Biochemist: The target is a thioesterase from Caulobacter segnis, and the binder is a 76-residue minibinder.

Target sequence: MTRNRMTSNAAQAVSSIRGQDAPSEEFKAATDSEWLGWYRFLPIAFEDYAGPFYVFFEEGRVVCGFRPRPDHANLYGNVHGGALMAFADYALSMIGRGLEREFRSLTVTFSSEFLSPARIDGLLTARGEITGGGRSLRFVRGTIYCDDQPVMAFSSTIKQLKTIG

Starting design: MTLAEVAESELEPDEMGEAVLQALVEMDDAGELDRLSDEQTIRIVRMADRVLQSGTPAQAREAIRALRRYAERVLQ

Predicted starting complex, target first:
């Protein structure tokens, strides 16, 4: 989405490259033209409120996306740290899941370092990797970028939940 | 390193925390945590994280001892 909606009729998609299909039906293709090729995960009221947040699958990798609204601003007009943490929690879940068809997890630990302000009119993306783990534990780390500038580093241990019974 | 070996080591607190997490990964991978509930496993991970959050070796060793006591109780 261009920042100048009042004077331009051009809306540019966040990604110009078509990604892979999502790993399961729990992901719904985004309907907004800006997010063409991206997905939303199952409807979750908090994520609808705090976001919306998006996910993109590319060559076996996961990228998450977030376009802040003015009401995500902090006192200084940048993206609120709490909004960044909500986005990071979404991102670590998607990165930790990867391409698993069925996956449920809980965030057990979360650590972050705020690196620089995130502009409210910027595009936020999150990238990361699984750095270790076992059968049910995964260590995840990643970075949120505002456009191309790193704004927050995060790390987490997540626990893959057993079948809900 | 096992949890016992980490507890007896001369590692700095942050190194102890990483060693504890690695020990848990090895236990998890070996299936030793499979019979635990999600809640018990999550508690073990949180106790391991307290080792990472410890500011002194004494605090770290106390945190490891608490972790070992709990793990012993719930695993056997």
């Amino acid at each position: 989405m261009t920042r100048n909606r009042m004077t331009s009729n051009a809306a540019q998609a966040v990604s110009s490259i078509r990604g892979q299909d999502a790993p399961s039906e729990e992901f719904k293709a985004a309907t907004d033209s800006e997010w063409l090729g991206w997905y939303r995960f199952l409807p979750i009221a908090f994520e609808d409120y705090a976001g919306p947040f998006y996910v993109f699958f590319e060559e076996g990798r996961v990228v998450c996306g977030f376009r802040p609204r003015p009401d995500h601003a902090n006192l200084y007009g940048n993206v609120h740290g709490g909004a960044l943490m909500a986005f990071a929690d979404y991102a670590l879940s998607m990165i930790g899941r990867g391409l698993e068809r069925e996956f449920r997890s809980l965030t057990v630990t979360f650590s972050s370092e705020f690196l620089s302000p995130a502009r409210i009119d910027g595009l936020l993306t999150a990238r990361g990797e699984i750095t270790g783990g076992g059968r049910s534990l995964r260590f995840v780390r990643g970075t949120i970028y505002c456009d191309d500038q790193p704004v927050m580093a995060f790390s987490s241990t997540i626990k893959q939940l057993k079948t809900i019974g | 390193m096992t949890l016992a070996e980490v507890a007896e080591s001369e590692l700095e607190p942050d190194e102890m925390g990483e060693a504890v997490l690695q020990a848990l990964v090895e236990m998890d991978d070996a299936g030793e945590l499979d019979r635990l509930s999600d809640e018990q496993t999550i508690r073990i991970v949180r106790m391991a994280d307290r080792v990472l959050q410890s500011g002194t070796p004494a605090q770290a060793r106390e945190a490891i001892r608490a972790l070992r006591r709990y793990a012993e109780r719930v695993l056997q």

How does the binder sit?

Structural biologist: Its helix 2 lies along the target's Gly133–Leu137 stretch, where binder Asp28 hydrogen-bonds to the backbone. Helix 3 crosses the target's strands at Val108, Thr109, Thr157 and Lys159, and the binder's connecting loop reaches target Arg135 and Lys162. All structures and changes in binding here are computed, and none has been checked by measurement.

Biochemist: The first trial is Val25→Ser, in helix 2. What happens?

Structural biologist: Predicted affinity is much higher. Valine rests against target Gly133 and Phe139; serine keeps the Phe139 contact and hydrogen-bonds to the Gly133 backbone. A small hydroxyl probably suits this spot because glycine leaves its backbone accessible. Binder Asp28 also gains a bond to target Gly134, although Asp29 loses one to Arg135. This becomes the working design.

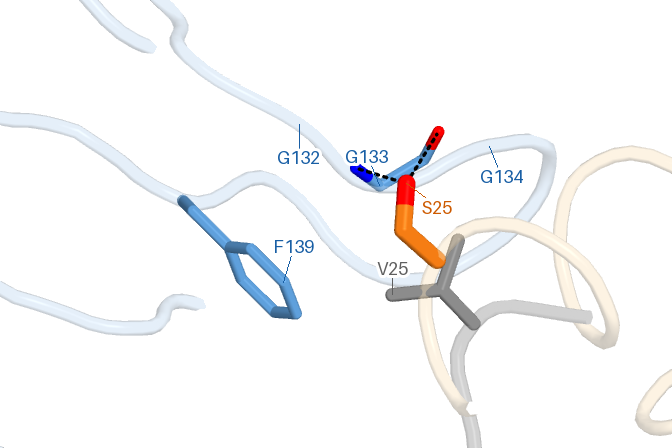
Val25→Ser near target Gly133 and Phe139, with the old side chain gray, the new one orange and target residues blue. Dashes in these pictures mark polar contacts in a single prediction; some don't hold up in repeat predictions, and the text doesn't count them.

Biochemist: What about Leu24→Phe + Asp38→Ala?

Structural biologist: It ranks far worse, and the binder cannot be placed reliably. Leu24, in helix 2, only grazes target Phe139, whereas Asp38, in helix 3, forms a salt bridge with target Lys159. Alanine cannot pair with that charge, a plausible cost, though the bulkier phenylalanine may contribute.

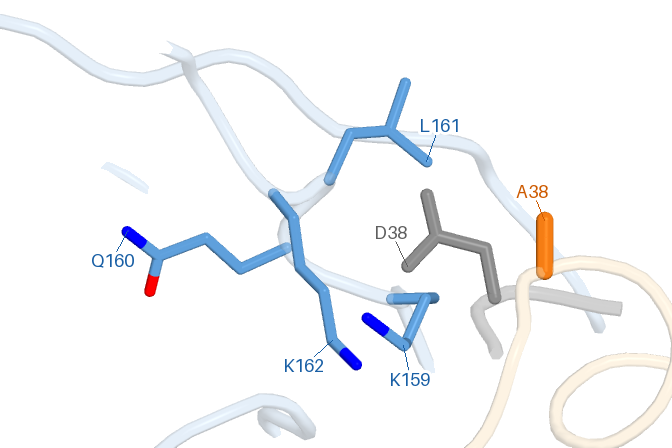
Asp38→Ala laid onto the earlier pose, beside target Lys159, Leu161 and Lys162.

Biochemist: And Asp28→His + Leu36→Trp + Asp38→Ser + Asp49→Asn?

Structural biologist: Predicted affinity falls sharply, again without a trustworthy pose. Asp28 bonds to the target backbone from Gly134 through Leu137, an arrangement suited to a compact carboxylate that histidine would struggle to copy. But the Lys159 salt bridge goes too, and both the loop and the contact with target Thr109 are altered, so the cause is unresolved.

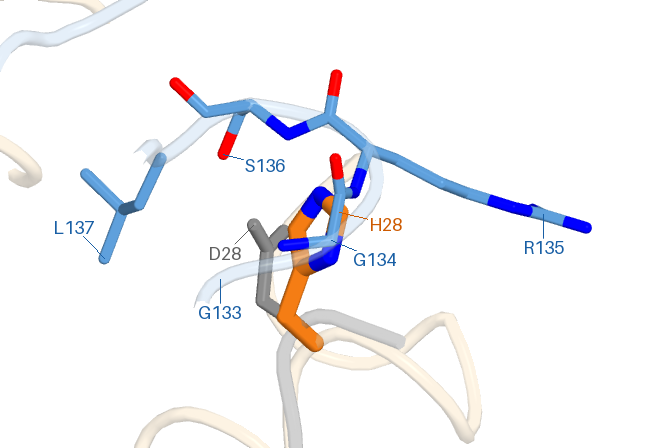
Asp28→His laid onto the earlier pose, beside target Gly133 through Leu137.

Biochemist: How does Met16→Phe + Gly17→Ala + Ile64→Ala + Ala71→Leu fare?

Structural biologist: It is computed to be strongly unfavorable. These positions in helices 2 and 4 have no lasting target contact before or after. Yet binder Ser25 loses its Gly133 bond, Leu21 leaves target Phe139, and Asp28 no longer rests against Leu137. Altered packing within the binder may be shifting helix 2.

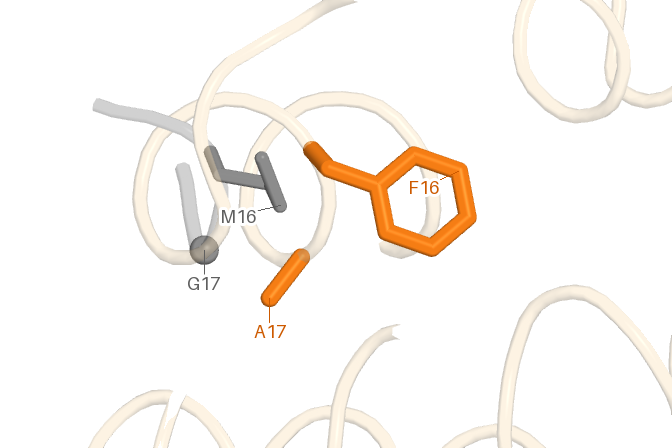
Met16→Phe + Gly17→Ala, with the old binder laid onto the new pose and no target residue close enough to draw.

Biochemist: Suppose we take Asp28→Glu + Leu33→Asp + Ser37→Asp + Asp38→Asn?

Structural biologist: Predicted affinity is far lower, and the pose is uncertain. The carboxylate at 28 gets a longer reach, position 38 loses the charge that pairs with target Lys159, and two loop residues at the interface's edge become acidic. Any of these could hurt.

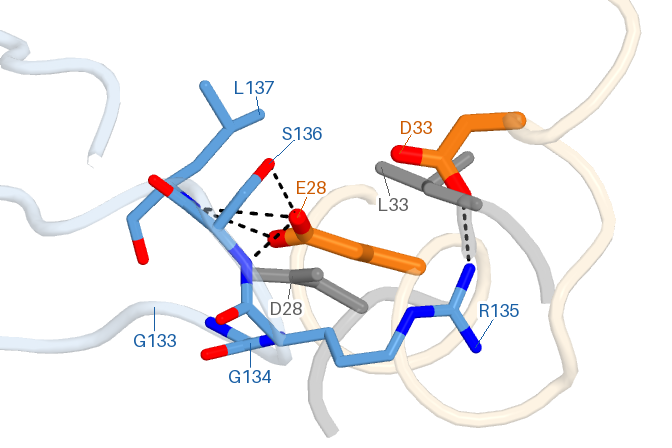
Asp28→Glu + Leu33→Asp beside target Gly133 through Leu137.

Biochemist: What comes of Leu33→Asn + Asp34→Asn + Ile42→Val + Asp49→Asn?

Structural biologist: That ranks worse. In the loop, Asn33 gains a hydrogen bond to target Arg135, but Asn34 loses both the Arg135 salt bridge and the backbone bond to Lys162. In helix 3, Val42 still meets target Val108 and Lys159, and Asn49 still meets Thr109. The lost loop contacts or valine's smaller surface may outweigh the gains.

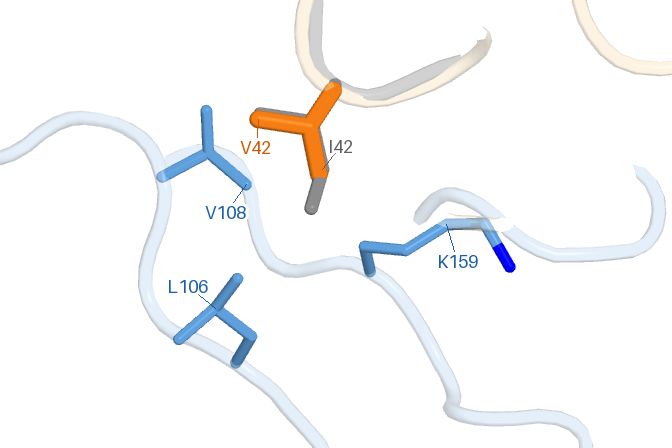
Ile42→Val beside target Leu106, Val108 and Lys159.

Biochemist: And Asp29→Gln + Glu62→Ser?

Structural biologist: Predicted affinity rises. Asp29, in helix 2, only skims the target loop, while the longer glutamine, which can donate hydrogen bonds, bonds to the Gly133 backbone. Binder Asp28 gives up its bond to the Ser136 side chain and its packing against Leu137. Position 62, in helix 4, stays off the interface, making Gln29 the likelier contributor, though it is not isolated. Both join the working design.

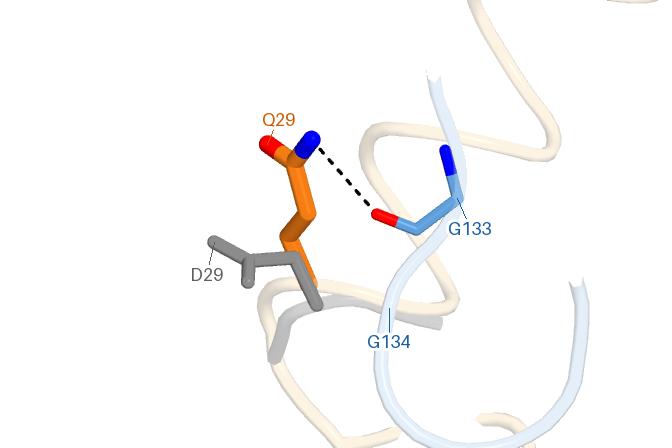
Asp29→Gln beside target Gly133 and Gly134.

Biochemist: What does Glu10→Asp do alone?

Structural biologist: Predicted affinity is essentially unchanged. This loop position keeps its charge, and neither side chain engages the target. The working design keeps Glu10.

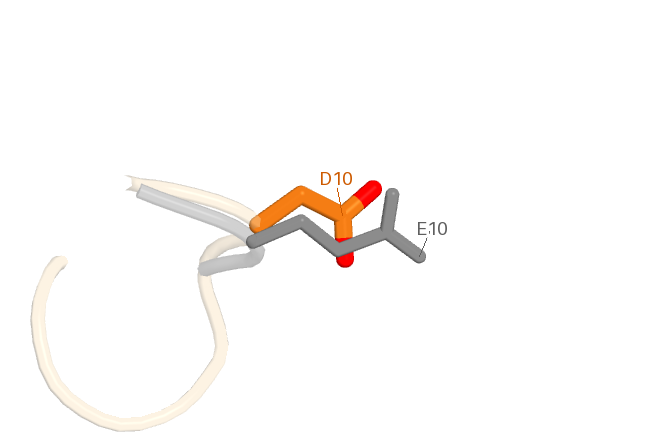
Glu10→Asp, with no target residue close enough to draw.

Biochemist: How about Glu18→Asp + Asp28→Glu + Ile42→Val + Val45→Leu?

Structural biologist: The variant ranks much worse. Glu28 retains most of the backbone bonds and adds one to the target's Ser136 side chain, but loses the bond to Gly134. Positions 42 and 45 keep their partners, and 18, in helix 2, has none. Binder Leu33 loses target Leu137, and Asp34 its salt bridge to Arg135. Changed side-chain sizes may disturb a close fit.

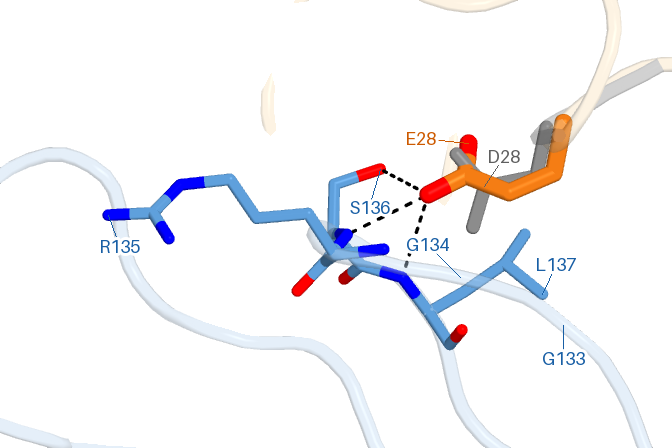
Asp28→Glu beside target Gly133 through Leu137.

Biochemist: Next is Leu33→Ala + Asp34→Ile + Leu36→Tyr + Asp49→Gly.

Structural biologist: Predicted affinity falls steeply, with no dependable placement. The replaced loop residues touch target Ser136 and Leu137, pair with Arg135 and bond to Lys162. Rebuilding that loop could disrupt all of this, and glycine may also loosen helix 3 opposite target Thr109.

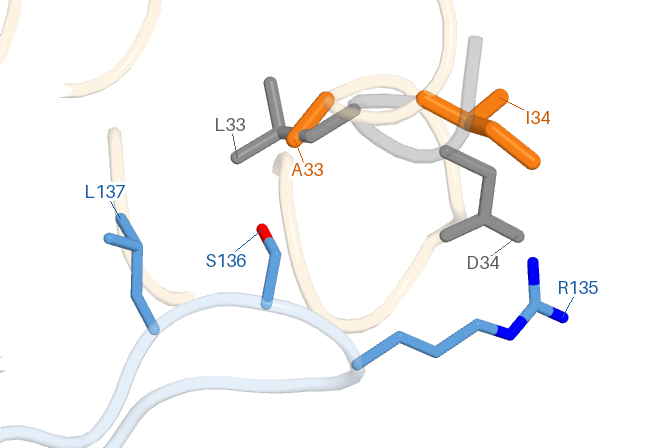
Asp34→Ile + Leu33→Ala beside target Arg135, Ser136 and Leu137.

Biochemist: And Glu10→Asp + Gln40→Thr + Leu52→Val + Gly55→Gln?

Structural biologist: It ranks better, and all four enter the working design. Positions 40 and 52 lie in helix 3, and 10 and 55 in loops. None holds a target contact before or after, so contacts do not explain the gain. Glu10→Asp is neutral alone, which suggests the others or the combination matter.

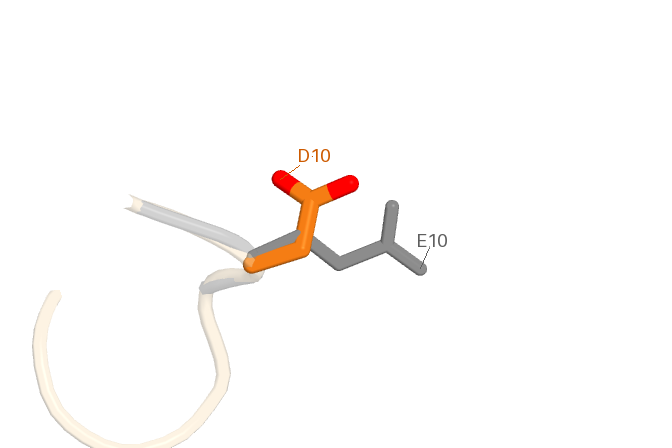
Glu10→Asp, shown with no target residue within drawing range.

Biochemist: What follows from Asp10→Glu + Ser25→Val + Ala30→Ser + Thr40→Gln?

Structural biologist: Predicted affinity is much lower. Valine still touches target Gly133 and Phe139 but cannot make serine's hydrogen bond, while Ser30, in helix 2, merely brushes Arg135. Binder Asp28 gains some contacts, but Leu33 and Asp38 lose packing. The first trial points to losing Ser25 as a likely cause, although other substitutions accompany it here.

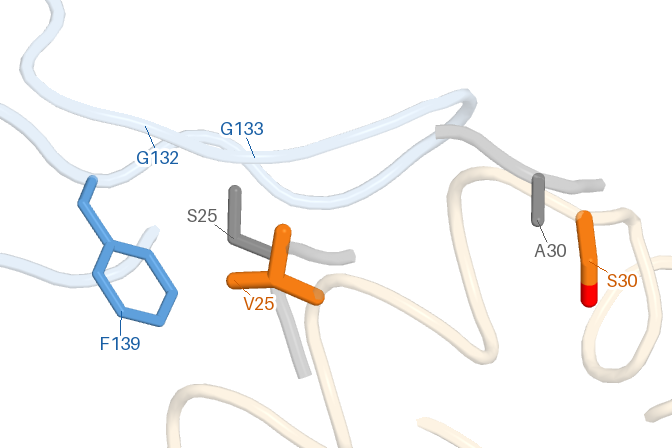
Ser25→Val + Ala30→Ser near target Gly132, Gly133 and Phe139.

Biochemist: What about Leu36→Asp by itself?

Structural biologist: It is computed to be unfavorable. The backbone bond to target Lys162 survives, and aspartate gains no salt bridge. Small contact shifts in helix 2 offer no clear explanation. Perhaps leucine's size and shape support the binder's loop, or another negative charge sits poorly near Asp34 and Asp38.

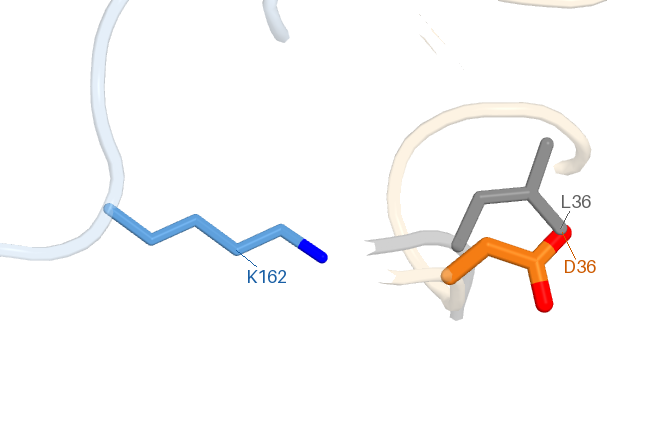
Leu36→Asp beside target Lys162.

Biochemist: And Leu21→Phe + Asp38→Ile?

Structural biologist: Predicted affinity falls a long way. Phe21, in helix 2, keeps the contact with target Phe139. Ile38 still touches Leu161 but loses the Lys159 salt bridge and the bond to the Lys162 backbone. Binder residues 34 and 36 also let go of Lys162, and Ile42 of Lys159. This suggests Asp38 holds that whole region in place, though Phe21 may share the blame.

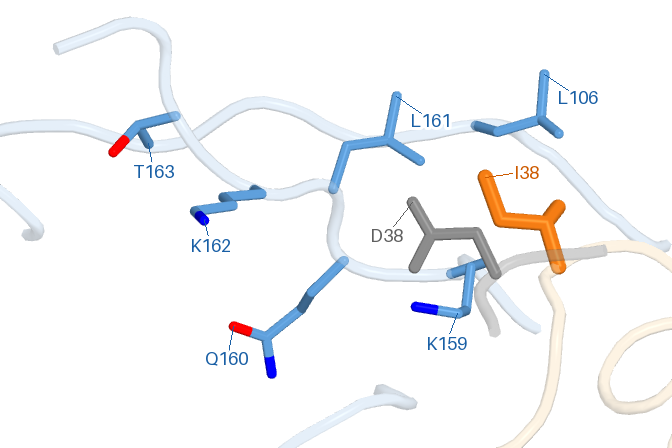
Asp38→Ile among target Leu106 and Lys159 through Thr163.

Biochemist: How does Asp34→Glu + Val45→Leu come out?

Structural biologist: It ranks worse. Glu34 forms a salt bridge to target Arg135, which Asp34 lacks in the current working design, and Leu45 keeps Val108, Leu137 and Thr157. However, binder Leu33 and Thr41 both lose target Leu137. The larger leucine may crowd that patch, and an added salt bridge evidently need not improve the prediction.

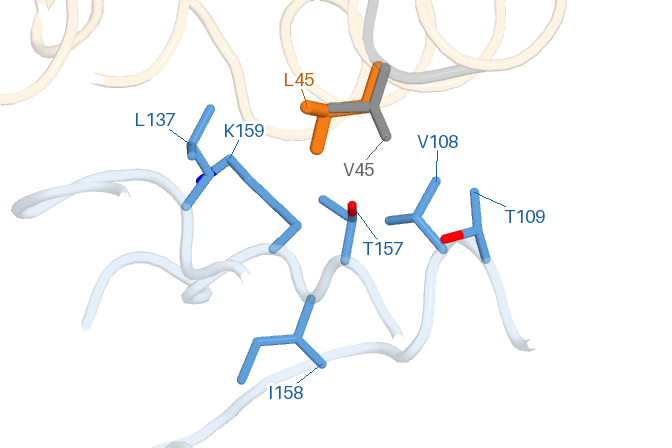
Val45→Leu among target Val108, Thr109, Leu137 and Thr157 through Lys159.

Biochemist: And Leu24→Trp + Ser25→Asn + Gln29→Leu + Leu36→Gln?

Structural biologist: Predicted affinity is far lower, and no convincing pose emerges. Ser25 and Gln29 both bond to the target's Gly133 backbone; leucine's side chain cannot, and asparagine may be too large. Bulky Trp24 near target Phe139 and the loss of Leu36 could add to the cost.

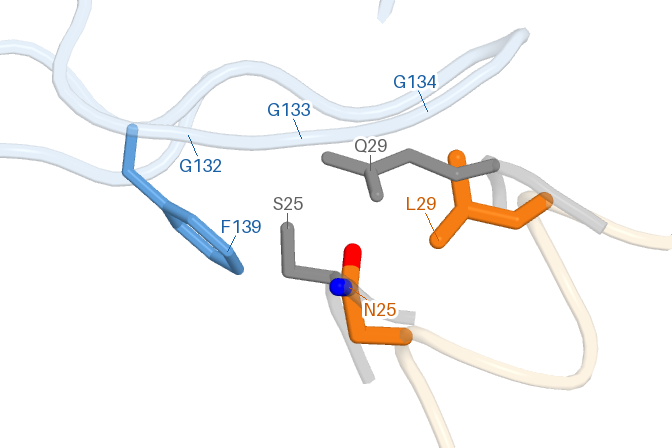
Ser25→Asn + Gln29→Leu beside target Gly132 through Gly134 and Phe139.

Biochemist: Which design is best overall?

Structural biologist: The one carrying Glu10→Asp + Val25→Ser + Asp29→Gln + Gln40→Thr + Leu52→Val + Gly55→Gln + Glu62→Ser. It ranks far better than the start, and its interface is confidently predicted.

Final design: MTLAEVAESDLEPDEMGEAVLQALSEMDQAGELDRLSDETTIRIVRMADRVVQSQTPAQARSAIRALRRYAERVLQ

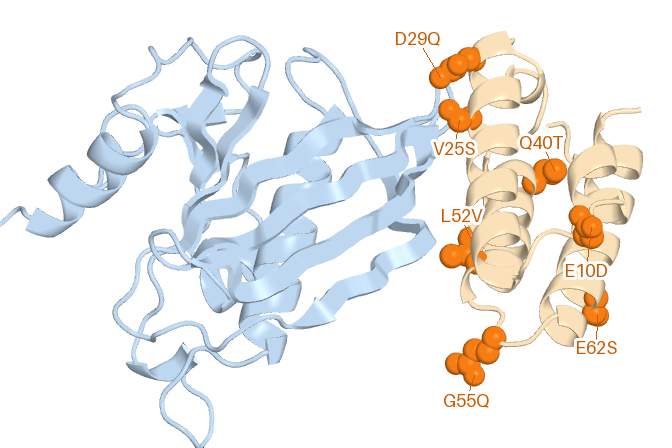
The final complex, with the target pale blue, the binder pale orange and side chains that differ from the start as orange spheres.

Biochemist: So what does this target want from a binder?

Structural biologist: The predictions favor polar side chains that bond to the backbone of its glycine-rich loop: a small hydroxyl at binder position 25 and a glutamine at 29 for Gly133, and a short carboxylate at 28 for Gly134 through Leu137. They also favor aspartate at 38 for target Lys159 and Lys162, supported by a binder loop that keeps Leu33, Asp34 and Leu36.

Between these anchors, they favor moderately sized side chains: binder Leu21 against target Phe139, and Thr41, Ile42 and Val45 across Val108, Leu137, Thr157 and Lys159, with Asp49 beside Thr109.

They argue against valine at 25 and aspartate at 36, each compared directly with the favored residue. With less certainty, since these substitutions come in groups, they disfavor replacing Asp28 or Asp38, shrinking Ile42, enlarging Val45 or repacking the binder's helices.